Mutations in a minibinder against a dinitrogenase iron-molybdenum cofactor biosynthesis protein

The target was a dinitrogenase iron-molybdenum cofactor biosynthesis protein from Bacillota, or possibly one domain of it.

Target sequence: MRIAVAVDGEIIAAHFGRCEKYLIYDIECSNIISKKVIPNPGHTPGFLPQFLHDMGVNCLIAGGMGIRAQELFSRRGIDVVLGANGPADRAVDNFIKGKLKPGVYENTCSRGEDHDCSHHPGEKKK

Starting binder sequence: GLSEKQRKILSSIMKGYREFFEEARERVRRYAEEGKEELAREAYEELRRDFEDTVAFFQNPRNQRYFAEAYGLSLEEIREIFEEIKERLERLIN

In silico complex, binder last:
Amino acid sequence: MRIAVAVDGEIIAAHFGRCEKYLIYDIECSNIISKKVIPNPGHTPGFLPQFLHDMGVNCLIAGGMGIRAQELFSRRGIDVVLGANGPADRAVDNFIKGKLKPGVYENTCSRGEDHDCSHHPGEKKK
Amino acid sequence: GLSEKQRKILSSIMKGYREFFEEARERVRRYAEEGKEELAREAYEELRRDFEDTVAFFQNPRNQRYFAEAYGLSLEEIREIFEEIKERLERLIN
């Protein structure tokens, strides 16, 4: 199983596509067997879901993600854990232990449409 | 033209972009057909902004170097792919 975590430093980033980098964890038999760093090549709509899919990512952990991006990940069979925060290693450990599961947790960053944490309700501001 | 390796990379990248931009353009068309002119205009402005962001992404020298290394291509080969992507997306959204 391969888990990607969107991070700034070692802390889960607020937005999956605007992070500094991804930490890539390979998990076998409930153990982390490798951890790699992949620089974020940058955010453009439609790129990252395909990019992470081609890398064999099964699950992405991040702070936030717009609805359209969530659909693109879902079409590729990539589970998402959204609304996560704090250290990436802790989130991965919690995921392995079943304390963190795919789904959308509460997130204070409100969005009206995909991609934008701004004022766009159905339309956006930020 | 592009080599077979370049065409495979182009095809993979275009799959994600075509899916995204075709659906975005279809949303603009649907709003216009439903008489929702303000929503159509706003959706089109967002589509244009997303296209401009995509062009800037490919024109960034850091990204060109990153993808040249990642795919095992020269900078010129990766730039050829990115220019083709730009042209295809430009035609698609117009």

All structures and all effects of mutations described here were predicted by computation, not measured.

The first mutant carried E19K, in the binder's first helix. E19 lay against the target's L72 and formed salt bridges with its R75 and R76. The mutation was predicted to impair binding, and the starting design remained the running best. The mutant could not be placed reliably on the target, but the likely cause was electrostatic: lysine would replace attraction to the arginines with repulsion.

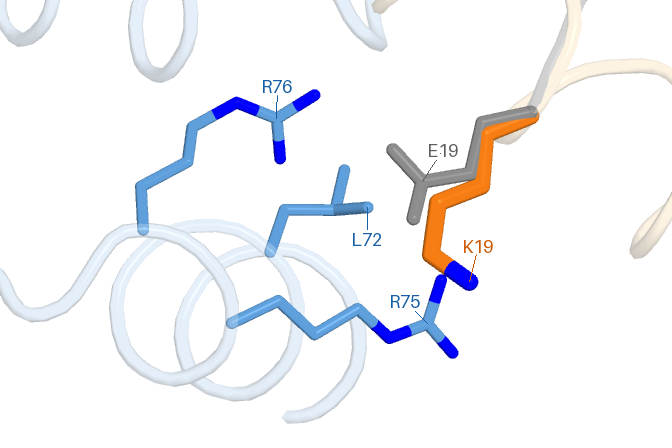
E19K laid onto the earlier design's pose near L72, R75 and R76, with the old side chain in gray, the new one in orange and target residues in blue. Dashes in these pictures mark polar contacts in a single prediction; a bond that most other predictions lack is treated as absent in the text.

Y17M, in the same helix, replaced a tyrosine that hydrogen-bonded to the target's T44 and rested against T44, G46 and F47. Predicted affinity rose, and this mutant became the running best. Methionine retained only the F47 contact, while the binder's D50 and D53 gained contacts with the target's H43. A slimmer, flexible side chain may have let the binder settle better against this loop.

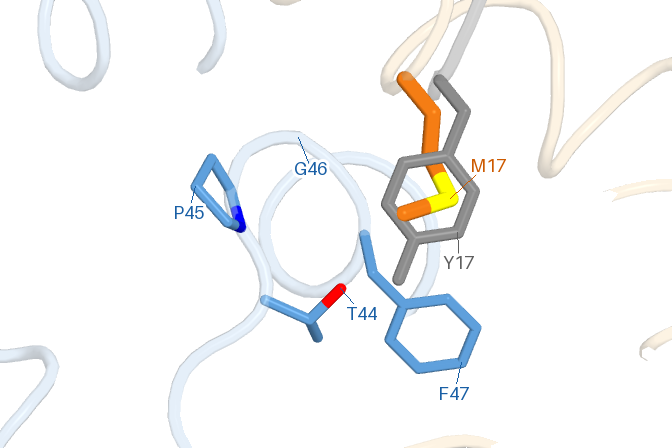
Y17M beside target residues T44, P45, G46 and F47.

The next mutant combined I13Y in the first helix with F67M in the third. Both original residues touched the target's F47, and F67 also met its P41 and F51. The pair was computed to be strongly unfavorable and was dropped. No dependable binding mode emerged. Added bulk at 13 or loss of the ring at 67 could have disrupted the fit around F47, but their effects could not be separated.

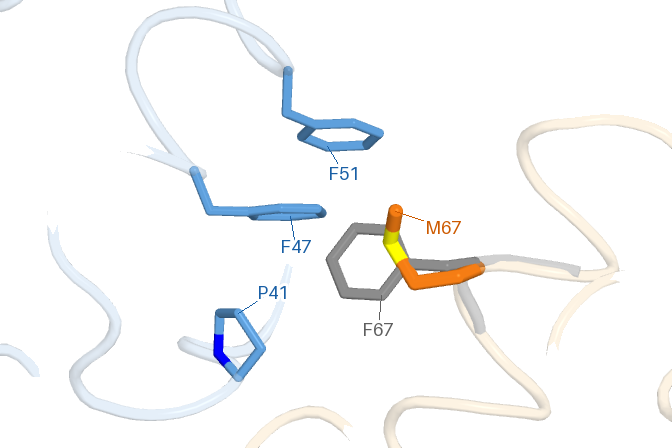
F67M laid onto the earlier design's pose, with target residues P41, F47 and F51.

Y71F removed the hydroxyl from a third-helix tyrosine that leaned on the target's F51. It was expected to hurt badly, so Y71 stayed. The mutant's placement was uncertain, and the earlier contacts did not explain the loss, since phenylalanine kept the ring and no hydrogen bond from Y71 to the target had been seen.

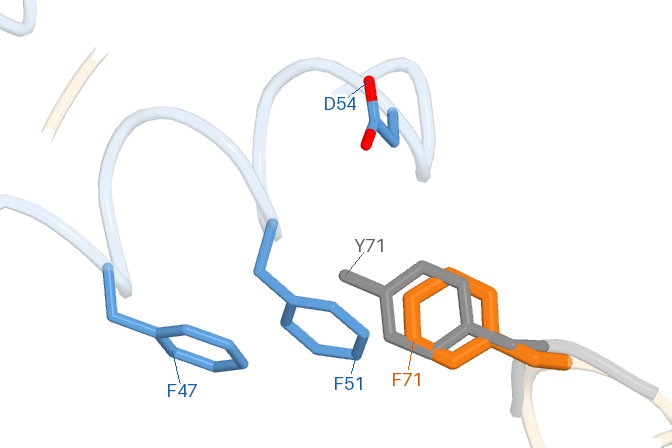
Y71F laid onto the earlier design's pose, with target residues F47, F51 and D54.

I13T changed only the first-helix isoleucine that sat against the target's F47. Predicted affinity fell, and the mutation was discarded. The complex could not be modelled with any certainty. Threonine is branched like isoleucine but smaller and polar, so it probably covered the aromatic ring less well.

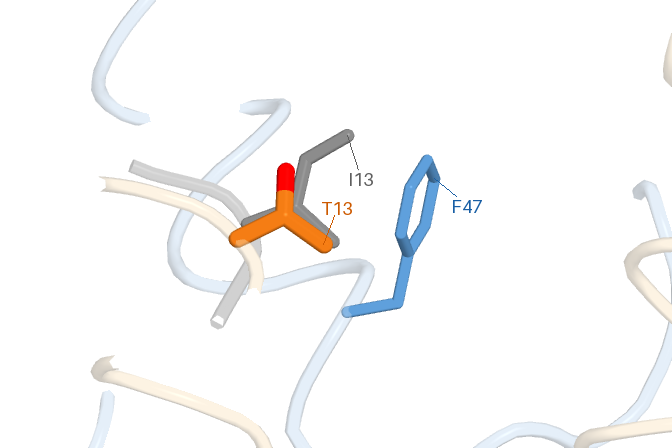
I13T laid onto the earlier design's pose, with the target's F47.

S12R and T54V were tried together. In the running best, the binder's S12 hydrogen-bonded to the target's Q50 and D54, while its second-helix T54 only grazed the target's H43, T44 and P45. This mutant was predicted to impair binding severely and was set aside. It had no trustworthy pose. Arginine may have been too large, or the threonine hydroxyl may have mattered near the loop, but neither mutation was tested alone.

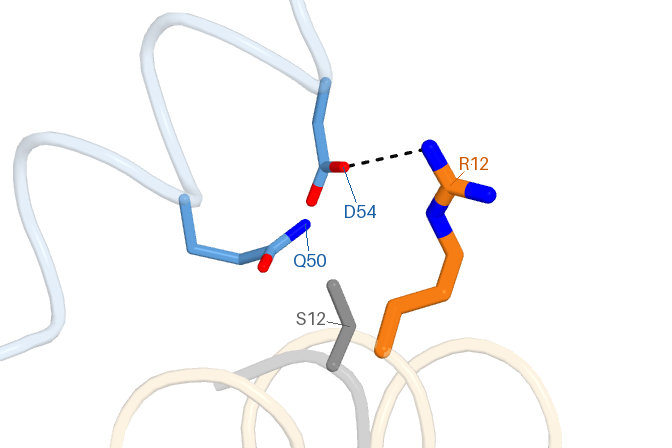
S12R with target residues Q50 and D54.

Another mutant enlarged two binder alanines through A24S and A70F. A24, in the first helix, just reached the target's R68, and A70, in the third, touched its F51. The combination was computed to be favorable, and both mutations entered the running best. S24 hydrogen-bonded to R68, and F70 spanned the target's F51 and M55. The binder's F20 also gained contact with target G46, although its D50 and D53 left H43 and its Y71 drew back from F51. The new hydrogen bond, the wider hydrophobic cover or both could have accounted for the gain.

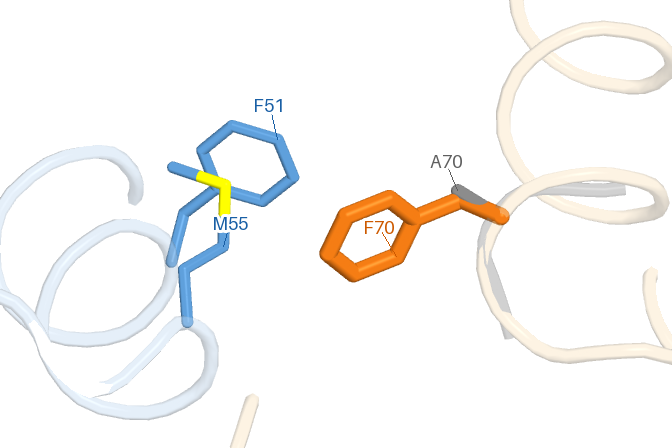
A70F with target residues F51 and M55, the old binder laid onto the new pose.

I13L was paired with F57L. The binder's I13 contacted the target's F47, while F57, in the second helix, lay across target P41, G42, T44 and F47. Predicted affinity was about the same, and neither mutation was kept. L13 still met F47, whereas L57 held the loop residues but no longer reached that ring. Contacts from binder E19 to target L72 and binder D50 to target P45 also lapsed. Together, the leucines seemed to preserve enough hydrophobic surface.

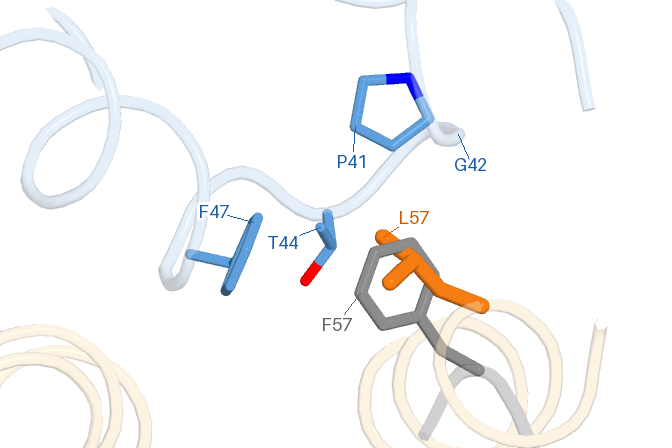
F57L with target residues P41, G42, T44 and F47.

S12N replaced the first-helix serine, which at this stage hydrogen-bonded to the target's D54. It was expected neither to help nor to hurt, and the running best stood. Asparagine only brushed the target's Q50 and D54, suggesting that the serine's hydrogen bond contributed little.

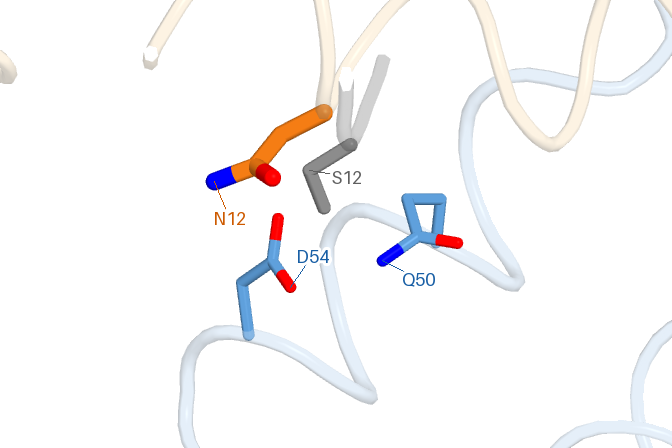
S12N with target residues Q50 and D54.

G16D and F67V came next, in a single mutant. The first-helix G16 lay at the edge of contact with the target's G46, Q50, L72 and R76, and the third-helix F67 pressed against its F47 and F51. The pair was predicted to impair binding and was not retained. D16 met G46 and L72 and formed a salt bridge with R76, but the binder's E19 lost both L72 and R76, and its S12 shifted from target D54 to R76. V67 hardly reached F47. The new salt bridge may simply have displaced an old one while valine left a gap, though neither mutation could be blamed individually.

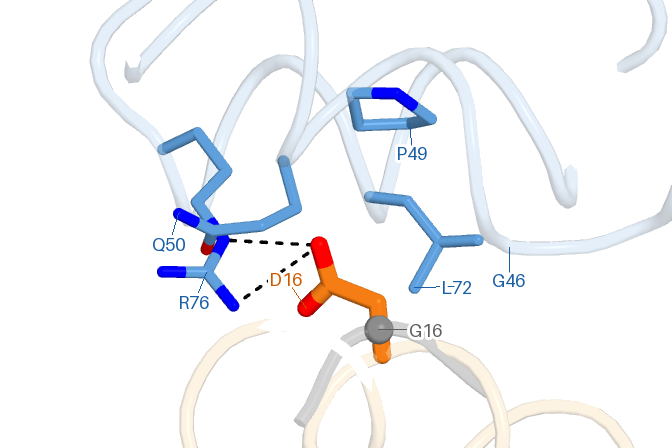
G16D with target residues G46, P49, Q50, L72 and R76.

F20Y added a hydroxyl to a first-helix ring that rested on the target's P45, G46 and R68, with the residue's backbone hydrogen-bonded to R68. This was expected to help, and the mutant became the running best. Tyrosine kept those interactions, reached the target's L72 and made a further hydrogen bond to R68. It probably suited a site that offered both nonpolar surface and a polar partner.

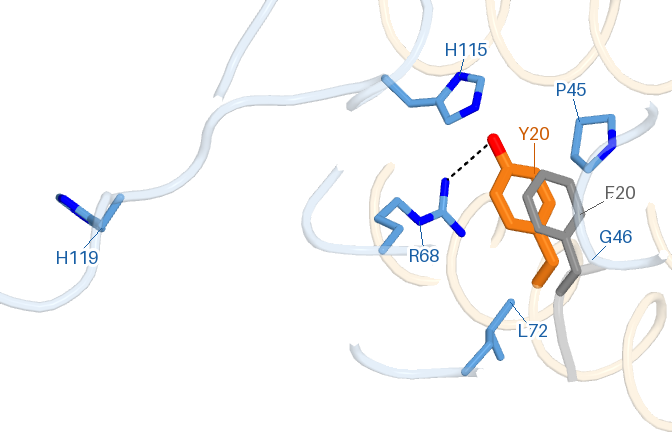
F20Y with target residues P45, G46, R68, L72, H115 and H119.

K15N shortened a first-helix lysine that made only glancing contact with the target's Q50 and R76. The mutation was computed to be roughly neutral and was not adopted. Asparagine was just as peripheral, which probably explained the tolerance. The binder's M17 gained contact with target G46, while its Y20 eased away from G46 and L72.

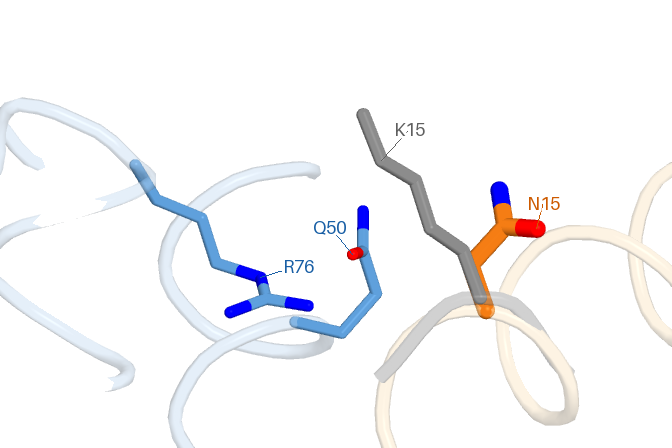
K15N with target residues Q50 and R76.

M17E put a charge in place of the first-helix methionine, which by then only skimmed the target's T44, P45, G46 and F47. Predicted affinity fell, so methionine stayed. Glutamate actually made closer contact, lying against G46 and F47 and hydrogen-bonding to the F47 backbone, and the binder's F58 also reached F47. The cost of partly burying a carboxylate without a countercharge may have outweighed these additions.

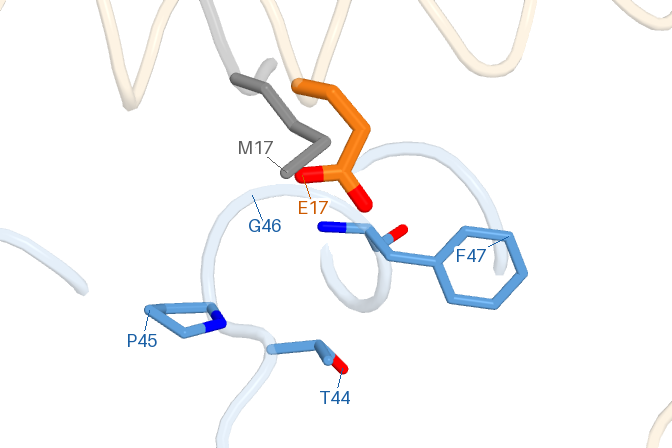
M17E with target residues T44, P45, G46 and F47.

Y71V altered the third-helix tyrosine, now only lightly in touch with the target's F51. The change was computed to be unfavorable and was dropped. Valine had no lasting contact with the target, and the neighboring binder F70 lost the target's M55. Since phenylalanine had also fared poorly here, the whole tyrosine, hydroxyl included, may have helped position this part of the binder.

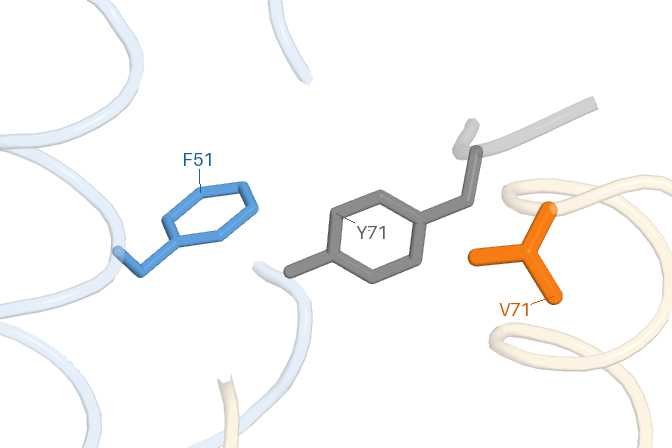
Y71V with the target's F51.

E46D shortened a second-helix glutamate that had no consistent contact with the target. Predicted affinity scarcely moved, and the running best was unchanged. Aspartate found no stable partner either, as might be expected for a swap that kept the charge outside the main interface.

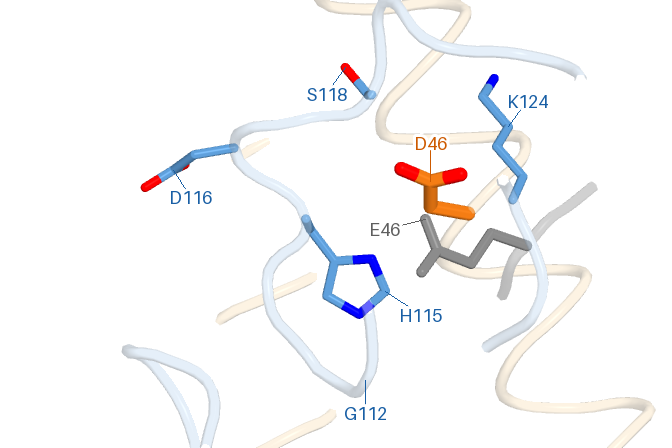
E46D with target residues G112, H115, D116, S118 and K124.

S12A removed the first-helix hydroxyl that bonded to the target's D54. It was predicted to leave binding essentially unchanged and was not carried forward. Alanine made faint contact with the target's Q50 and D54, and the binder's Y20 slipped off target L72. As with asparagine, the result suggested that this hydrogen bond was dispensable.

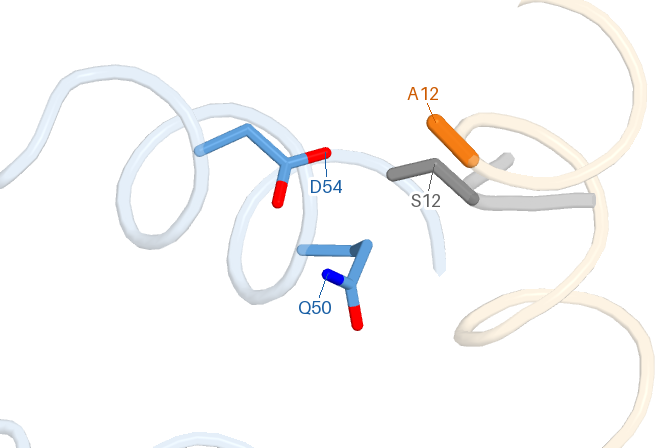
S12A with target residues Q50 and D54.

E42S took the charge from a second-helix residue with no regular partner on the target. The computed effect was negligible, and E42 was retained. Serine also stayed clear of the target, although the binder's F57 picked up a contact with target H43. The charge here appeared to matter little.

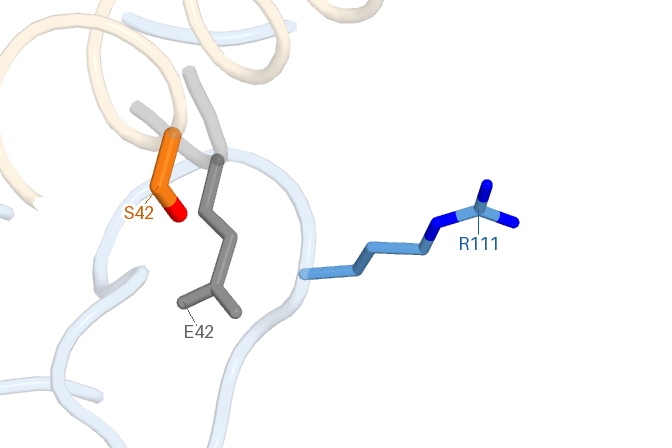
E42S with the target's R111.

E42M placed a hydrophobic side chain at the same unengaged binder position. Predicted affinity held about level, leaving the running best in place. Methionine made no persistent contact, and the binder's Y20 lost its touch on target L72. Position 42 probably lay too far from the interface for its chemistry to count.

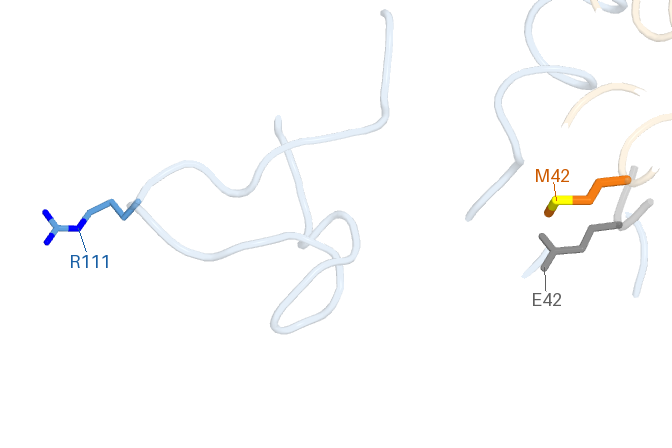
E42M with the target's R111.

F67H exchanged the third-helix phenylalanine, which sat against the target's P41, F47 and F51, for a smaller, polar ring. It was predicted to improve binding greatly, and the mutant became the running best. Histidine kept the F47 and F51 contacts and hydrogen-bonded to the backbone of P41. New hydrogen bonds also joined the binder's T54 backbone to target T44 and the binder's R62 to the backbone of target N40. The binder's F57 traded target P41 for H43, its F70 left M55, and its E23 moved away from the like-charged target E71. Histidine probably suited this boundary because it could both cover aromatic side chains and bond to the loop backbone.

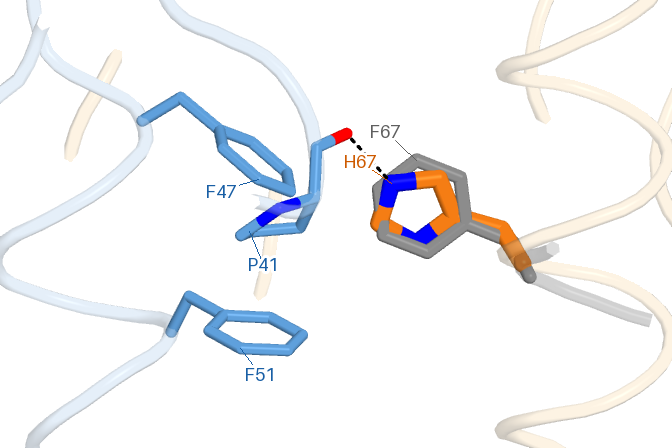
F67H with target residues P41, F47 and F51.

That mutant was the best design overall. It carried Y17M, F20Y, A24S, F67H and A70F, had a confidently modelled interface, and was predicted to bind far better than the starting design.

Final binder sequence: GLSEKQRKILSSIMKGMREYFEESRERVRRYAEEGKEELAREAYEELRRDFEDTVAFFQNPRNQRYHAEFYGLSLEEIREIFEEIKERLERLIN

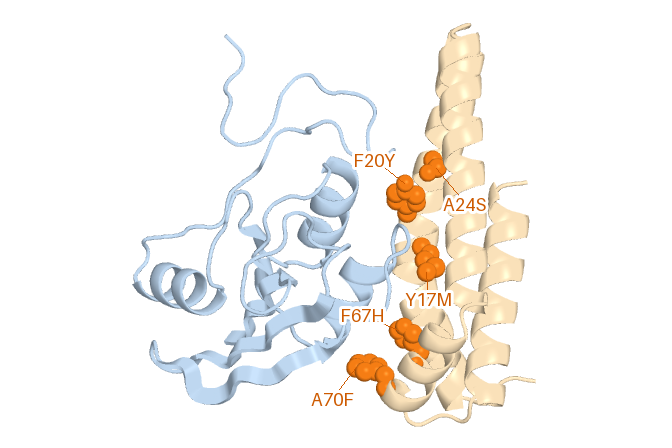
The whole final complex, with the target in pale blue, the binder in pale orange and the side chains that differ from the start as orange spheres.

The predictions favored a binder that covered the target's F47 and F51 with nonpolar or ring-shaped side chains while hydrogen-bonding to the adjacent loop from P39 to T44. On the binder, this meant an aliphatic residue at 13, methionine rather than tyrosine or glutamate at 17, a hydrophobe at 57 and, most clearly, histidine at 67. The binder's T54, R62 and Y66 supplied further hydrogen bonds to the loop. Along the target's R68, L72, R75 and R76, the predictions favored glutamate at binder position 19 and tyrosine at 20. Serine at 24 and phenylalanine at 70 were favored as a pair, and tyrosine was preferred at 71 despite its slight direct contact.

The changes to avoid, by the same predictions, were a positive charge at binder position 19, a small polar residue at 13, a negative charge at 17 and replacement of Y71. The pairs I13Y with F67M, S12R with T54V and G16D with F67V were also disfavored. Binder positions 15, 42 and 46 tolerated the substitutions tried, although E46 reached the target's H115 in the final model, and position 12 accepted alanine or asparagine. Added polar contacts were not enough in themselves, and the predictions favored them where the nonpolar cover beside them was preserved and no new charge was buried.